How can one binder suit a surface where oily side chains lie beside polar and charged ones? Covering the first kind is usually favorable, while burying the second strips away water and calls for new hydrogen-bond partners. That is the problem a nanobody faces on this B12-binding domain-containing protein from Thermoplasmata.

Target: MSDPRLDALMSEFESGRVPLLQFIRSAKDILDSMDEGLEIIGKAYVGSFGNHTEGRDLMSCLLRISGFETVVADRHVSVETMIKSCAEDPTIDVLCLSVQTTYDCPSLYDLEELLEEAGIRDRLIVNVGGAAINEFLAEKMGSDVFSRSAVESTRLIKEKVLERKGL

Starting nanobody: QVQLVQSGGGLVQAGGSLRLSCAASVRTFSDLILGWYRQAPGKQRELVADISTDGSTSYADSGKGRFTISRDNAKNTVYLQMNRLKPEDTAVYYCHAVFPWFGGLLAWGQGTQVTVSS

Predicted complex (target, then binder):
């Protein structure tokens, strides 16, 4: 279930030969042009905090390439609203959040507690990443994976979803 | 390593203008998220303005309408244009750069003093 154009694009991105915004645009174009699409294995809610949407958009592309439908939160949507959206759609398997500056980190200090209060923590594979997130913060916020590489984070998310579904 | 080198500060009368510059020593400048922060004596460092890779900007209320952040990817430089300066704008100003992908680099400029006399 791979597409040669996506494989080539991923190779170019991982080697640093394609800038970030060009990778995102090209990936969206290829994915949107596919007649039958990729085999869908799950659904991910993808969000970001502050003014910066680059991590959100990159992770959405990587997740789509990996077989996820994505729901992408608009800029400036609150964590509470994102949690409500996940609670209202029980088909969501993944909550994927990016934080690019330390100024935006306080939005996520209570993330795991909020997910537990909403009764959805156990359903979700949670990924918290971005330039401002180290392994300690990811663990504190309740992230189920941690990697400095967006590609590796996506692979780890996919593994956990497939394992949960017995695939 | 990303090195950020700042210039353009100084002393200015209230109501005046300054333009801060921050040049980055990096091949991938267009992938950076950039920002300006400031720290007045006895206060915490606070966000002034930031600019995304696509050029989208945001501003803290204290400078909204008076300050403009911009970037010139050809020159690897981010700017803060500060107009109608007030004594309350007196602070050390820092540029900041991050890569938006996981494993990105966090870098700060050396700081530049802006002093606004009444």
């Amino acid at each position: 279930m791979s597409d040669p154009r996506l494989d080539a694009l991923m190779s170019e991105f991982e080697s640093g030969r394609v800038p970030l915004l060009q990778f995102i645009r090209s990936a969206k174009d290829i994915l949107d042009s596919m007649d039958e699409g990729l085999e869908i294995i799950g659904k991910a809610y993808v969000g970001s905090f502050g003014n910066h949407t680059e991590g959100r958009d990159l992770m959405s592309c990587l997740l789509r390439i990996s077989g996820f439908e994505t729901v992408v939160a608009d800029r400036h949507v609150s964590v509470e609203t994102m949690i409500k959206s996940c609670a209202e759609d029980p088909t969501i398997d993944v909550l994927c959040l990016s934080v690019q500056t330390t100024y935006d980190c306080p939005s996520l200090y209570d993330l795991e507690e909020l997910l537990e209060e909403a009764g959805i923590r156990d359903r979700l594979i949670v990924n918290v990443g971005g330039a401002a997130i180290n392994e300690f913060l990811a663990e504190k916020m309740g992230s189920d994976v941690f990697s400095r590489s967006a590609v590796e984070s996506t692979r780890l998310i996919k593994e956990k979803v497939l394992e949960r579904k017995g695939l | 390593q990303v090195q950020l080198v700042q210039s353009g500060g100084g002393l200015v009368q209230a109501g005046g203008s300054l333009r801060l510059s921050c040049a980055a020593s990096v091949r991938t400048f267009s992938d950076l998220i950039l920002g300006w922060y400031r720290q007045a004596p006895g206060k915490q460092r606070e966000l002034v303005a930031d600019i995304s890779t696509d050029g989208s900007t945001s501003y803290a209320d204290s400078g909204k309408g008076r300050f403009t952040i911009s970037r010139d990817n050809a020159k690897n430089t981010v700017y803060l244009q500060m107009n109608r300066l007030k004594p309350e704008d007196t602070a050390v100003y820092y540029c900041h750069a991050v890569f938006p992908w996981f494993g990105g680099l966090l870098a700060w400029g050396q700081g530049t003093q802006v002093t606004v006399s009444s």

All structures here, and all verdicts on whether an edit helps, hurts or leaves binding alone, come from computation rather than measurement. Numbering is sequential along each chain, not by an antibody scheme. Each step edits the baseline, the best nanobody so far.

What happens with W101R, in CDR3? Predicted binding is weaker, and the baseline stays. The tryptophan lies against the target's F13 and L58, whereas the arginine variant cannot be placed reliably. A charged side chain is probably a poor partner for that oily patch.

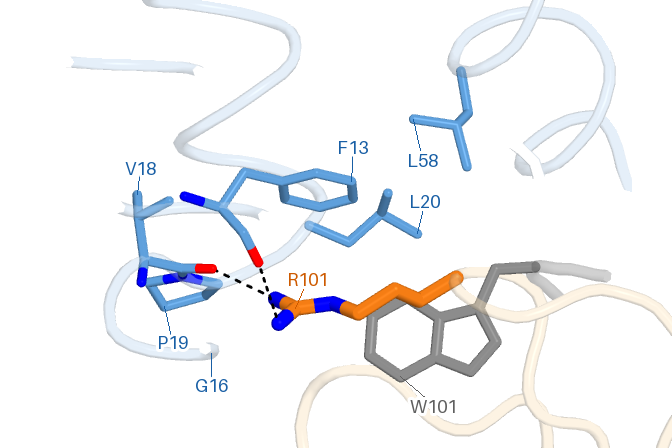
W101R near target F13, L20 and L58; close-ups show the old side chain in gray, the new in orange and target residues in blue. Dashes in these pictures mark polar contacts in a single prediction; the discussion ignores those that don't recur across predictions.

How does T53R+S58L+W101L fare? It underperforms badly in silico and is dropped. In CDR2, T53 touches target L21 and hydrogen-bonds to E54, and S58 rests against target N51. Both change along with the tryptophan, leaving the pose uncertain and no single edit to blame.

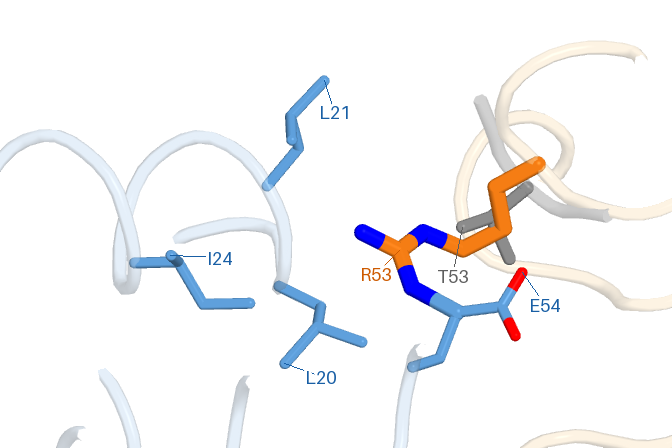
T53R with target L20, L21, I24 and E54.

What does D50Y do in CDR2? Predicted affinity is much lower, so the aspartate stays. D50 hydrogen-bonds to the target's N51 and H52. No dependable pose emerges with tyrosine, whose ring may be too large for this polar spot.

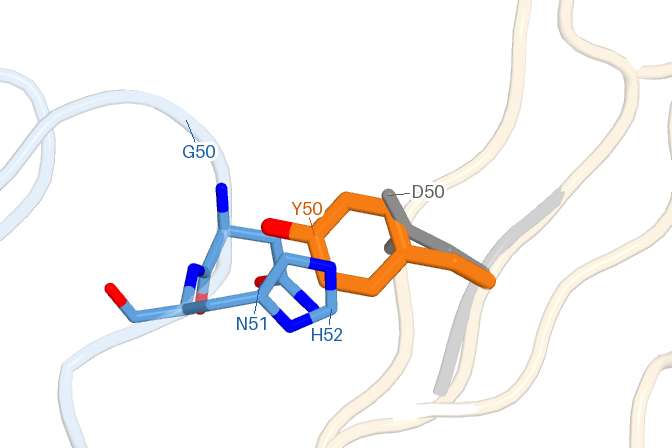
D50Y, laid onto the earlier design's pose, with target G50, N51 and H52.

And I33W+T53I+S56N? The modelled interaction gets far weaker, and the set is discarded. I33, in CDR1, nestles against target H52, E54 and Q100, while T53 bonds to target E54 and the backbone of S56 to target N51. All three side chains grow, so crowding is plausible, but the pose is too uncertain to show it.

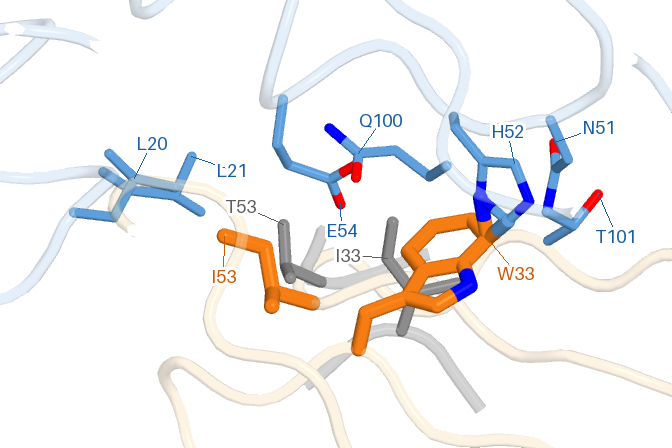
I33W and T53I with target L21, H52, E54 and Q100.

What comes of D31Q+F99L+F102M? This variant is expected to be a weaker binder and is not kept. In CDR1, D31 hydrogen-bonds to the backbone of target L20, while Q31 merely touches target P19. In CDR3, F102 contacts target M59, G129, G130 and A150, but methionine only grazes R148. L99 gives up the phenylalanine's faint contacts with target Q100 and A131. Any of these losses could contribute.

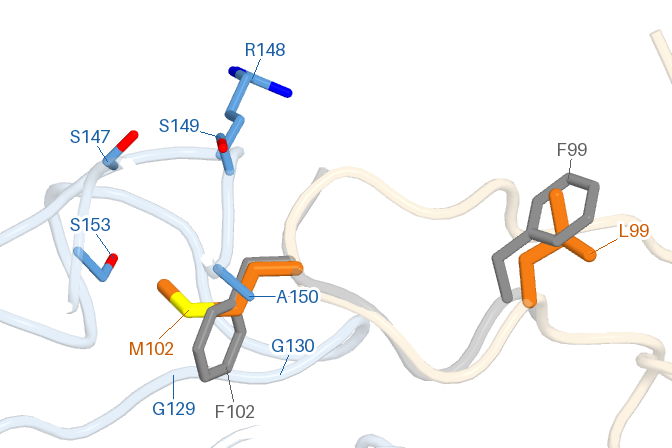
F102M and F99L with target G129, G130, R148 and A150.

What about D31T+S58T+G103I? Predicted binding is far weaker, leaving the baseline unchanged. The original residues meet target L20, N51 and R148 respectively, the glycine through a hydrogen bond between backbones. Branched isoleucine could restrict that part of CDR3, although three edits and an unresolved pose make this a guess.

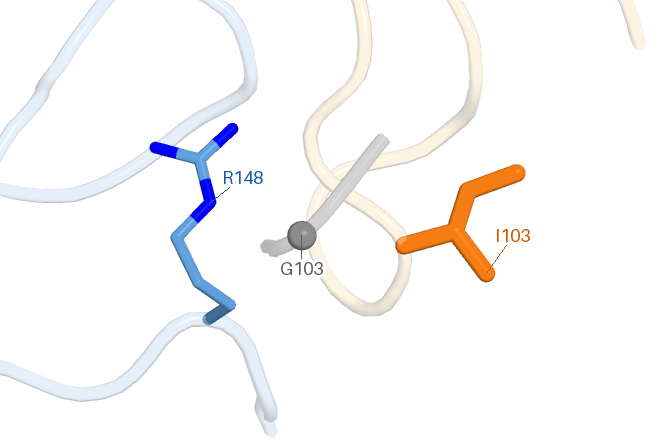
G103I beside target R148.

How does the model treat S52N, in CDR2? It underperforms by a wide margin in silico and is set aside. S52 hydrogen-bonds to target N51 and H52. Asparagine is also polar, but its longer reach may not fit that geometry, and the variant has no trustworthy placement.

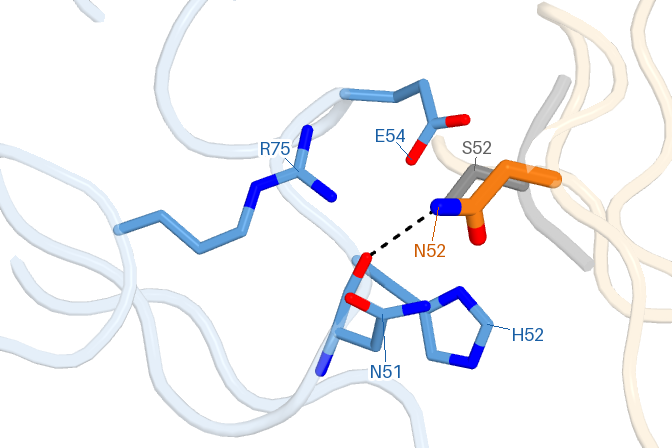
S52N with target N51, H52 and E54.

What does T53V bring? Predicted affinity is higher, and this becomes the baseline. Valine keeps the contacts with target L21 and E54, including its own backbone bond to E54. The threonine's side-chain bond disappears, as do bonds from S56 to target N51 and from S52 to that residue's backbone. A similarly sized, nonpolar side chain may suit the neighboring leucine well enough to compensate.

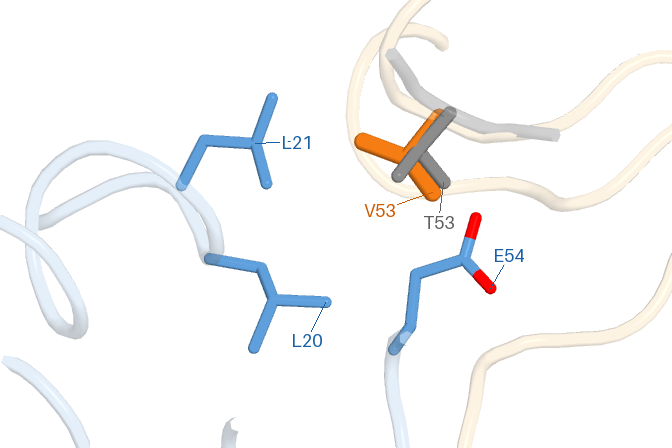
T53V with target L20, L21 and E54.

Where does S58N+V98S lead? The modelled interaction gets stronger, and both edits carry forward. N58 adds a hydrogen bond to target N51. In CDR3, position 98 trades contact with target A131 for a hydrogen bond to Q100. The backbones of F99 and W101 also bond to target Q100, and S52 to target E54, while G103 loses its link to target R148. Better pairing of the target's amides is a likely explanation, though the two edits cannot be separated.

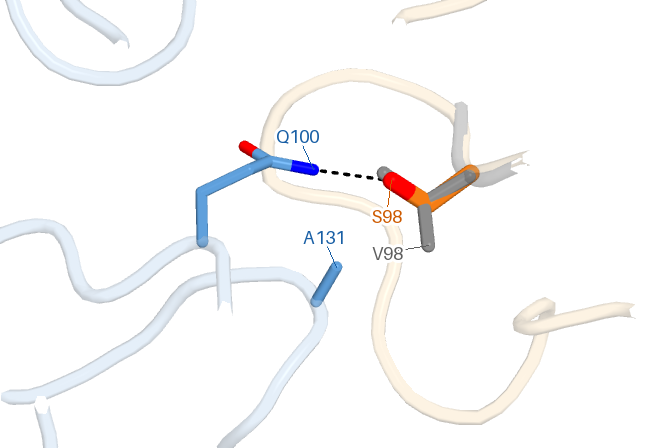
V98S with target Q100 and A131.

What follows from V53T+N58S+S98R? Predicted binding is much weaker, the pose becomes unreliable, and the baseline stands. Two edits restore starting residues, so the variant differs from the original nanobody only at position 98. That points to arginine, which may be too long for the space where serine bonds to target Q100.

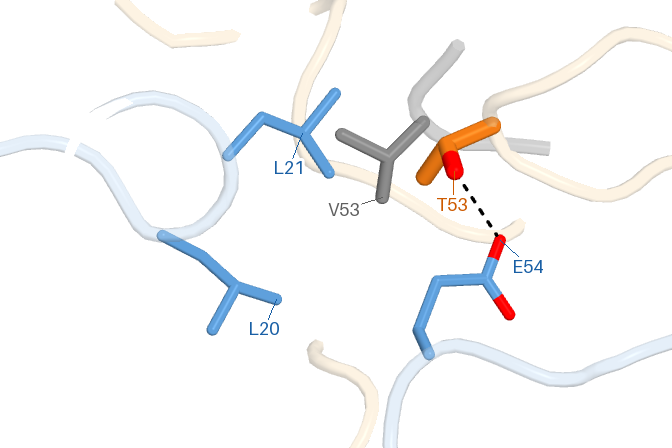
V53T with target L20, L21 and E54.

How about D50F+N58L+F102L? The result is expected to be a far weaker binder and is rejected. The first two edits remove the side-chain groups that bond to target H52 and N51, and the third replaces a ring now lying against target R148. Without a credible pose the cause stays open, though trouble with a ring at position 50 would echo D50Y.

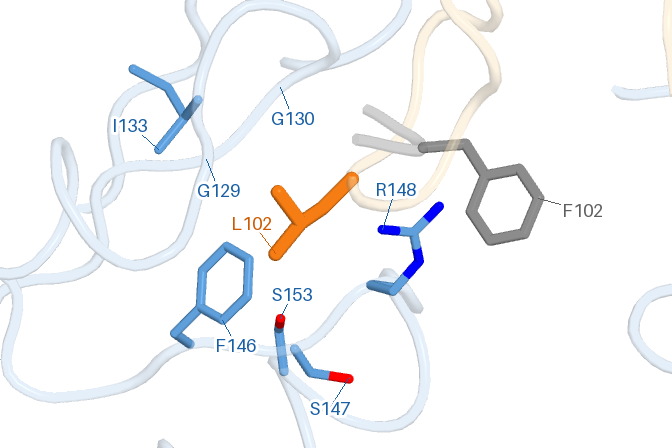
F102L with target G129, G130, S147 and R148.

Does I33L make a difference? It underperforms in silico, so isoleucine remains. Leucine touches the same target residues, H52, E54 and Q100, but its different branching may shift the loops. S52 loses its bond to target E54, W101 loses backbone bonds to target Q100 and A131, and the nanobody's D54 approaches the like-charged target E54. A new backbone bond from G104 to target A131 apparently does not compensate.

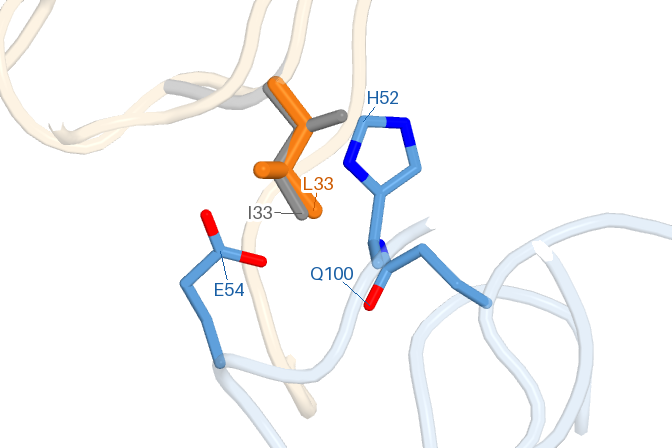
I33L with target H52, E54 and Q100.

What is the effect of D31N? Predicted affinity is lower, and D31 is retained. Asparagine still touches target L20 and bonds to its backbone, but lacks the aspartate's contact with target P19. So small a difference does not fully explain the result, and the missing charge may matter.

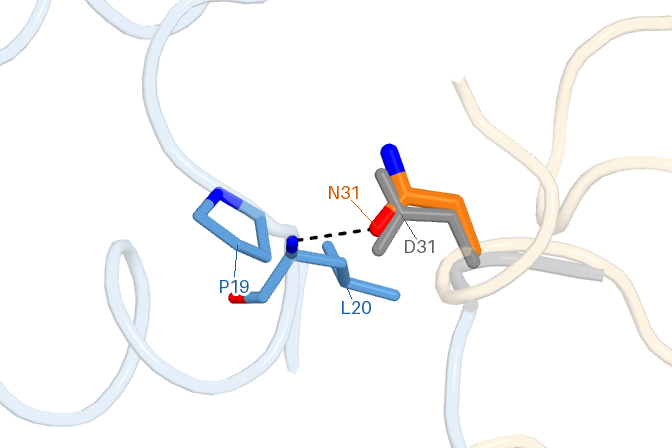
D31N with target P19 and L20.

How does S52N+N58S compare? The modelled interaction gets weaker, and neither edit is adopted. N52 bonds to target H52 and the backbone of N51, but only touches E54, to which serine hydrogen-bonds. S58 still bonds to target N51 with less surrounding contact, and W101 loses its backbone bond to target Q100. Both steps containing N52 are consistent with a preference for serine, though position 58 may contribute here.

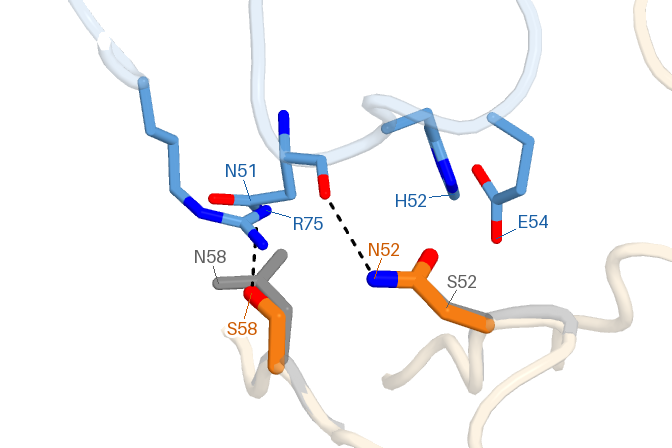
S52N and N58S with target N51, H52 and E54.

What does D54Y do in CDR2? It outperforms the baseline in silico and replaces it. The aspartate hardly reaches target L21 and E54, whereas tyrosine lies against both and hydrogen-bonds to target D57. V53 gains contact with target L20, though S52 loses its bonds to target H52 and E54, and D50 sits less snugly on target H52. The benefit probably comes from covering the leucine and offering a hydroxyl, instead of a negative charge, to an acidic surface.

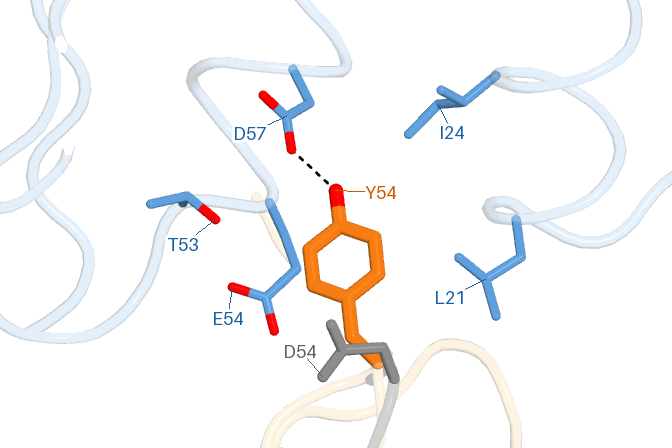
D54Y with target L21, E54 and D57.

And Y54W? Predicted binding is weaker, so tyrosine stays. Tryptophan spreads across target L21, I24, E54 and D57, and the nanobody's D50 regains close contact with target H52, but the hydrogen bond to D57 is gone. That bond seems worth more than the extra covered surface.

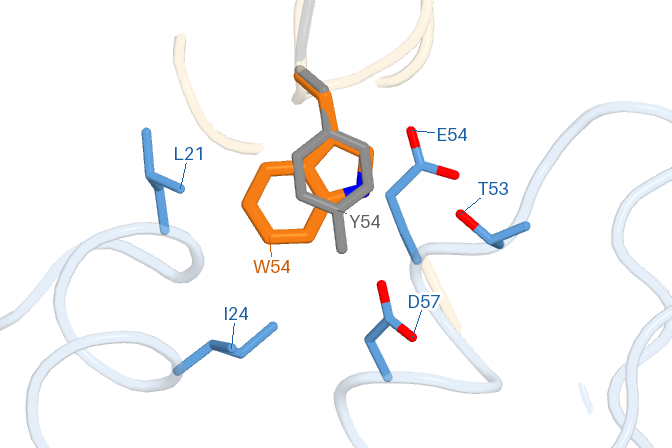
Y54W with target L21, I24, E54 and D57.

What happens with F99D+F102L+L106Q, all in CDR3? Predicted affinity is higher, and all three are kept. F102 by now only brushes target R148, while leucine settles against target F13 and L58. D99 preserves the backbone bond to target Q100, and Q106, like the leucine before it, scarcely meets target A131. W101 gains contacts with target V128 and R148 and a bond to the S147 backbone, while framework Y37 loses contact with target Y103. A better-seated loop is a reasonable inference, but no edit is isolated. F102L also appears in a rejected combination, which shows how little a group's outcome says about one member.

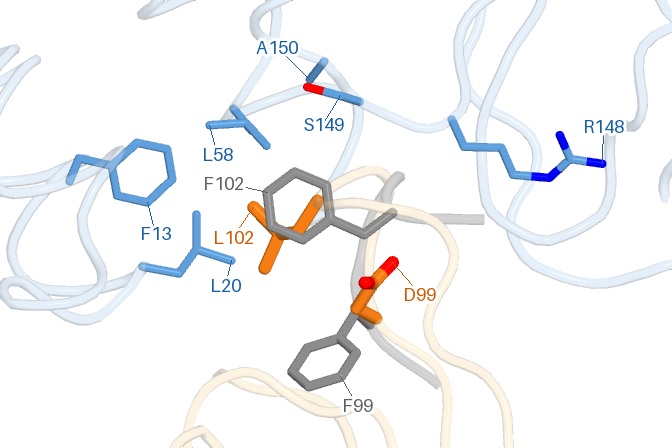
F102L and F99D with target F13, L58, R148 and A150.

That baseline is the best design overall. It carries T53V+D54Y+S58N+V98S+F99D+F102L+L106Q, has a confidently modelled interface, and is expected to be a much stronger binder than the starting nanobody.

Final nanobody: QVQLVQSGGGLVQAGGSLRLSCAASVRTFSDLILGWYRQAPGKQRELVADISVYGSTNYADSGKGRFTISRDNAKNTVYLQMNRLKPEDTAVYYCHASDPWLGGLQAWGQGTQVTVSS

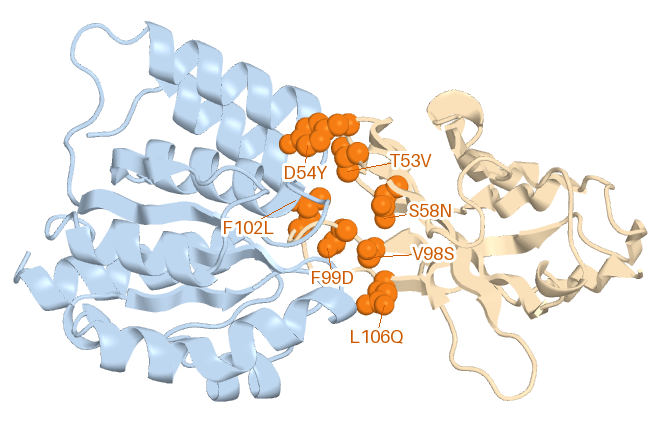
The final complex, with the target in pale blue, the nanobody in pale orange and side chains that differ from the start as orange spheres.

What, then, does this target want? The predictions favor a CDR3 with two hydrophobic anchors. W101 ends up in a pocket lined by target M59, C96 to S98, N127 to G130 and R148 to A150, hydrogen-bonding to S153 and the S147 backbone. L102 covers target F13 and L58, the patch first occupied by the tryptophan. Nearby, the nanobody's small, polar S98 and the backbone of D99 engage target Q100, and G103 again bonds to the backbone of target R148.

In CDR2, the predictions favor compact, nonpolar V53 beside target L20, a tyrosine at 54 that covers target L21 and bonds to D57, and polar D50 and N58 facing target H52 and N51. In CDR1, they favor keeping D31 by target P19 and L20, and I33 against target H52, E54 and Q100.

They argue against rings at 50, arginine at 98 or 101, asparagine at 52, and aspartate or tryptophan at 54. Even the conservative edits D31N and I33L lower predicted affinity, so chemical resemblance is no guarantee of fit on this surface.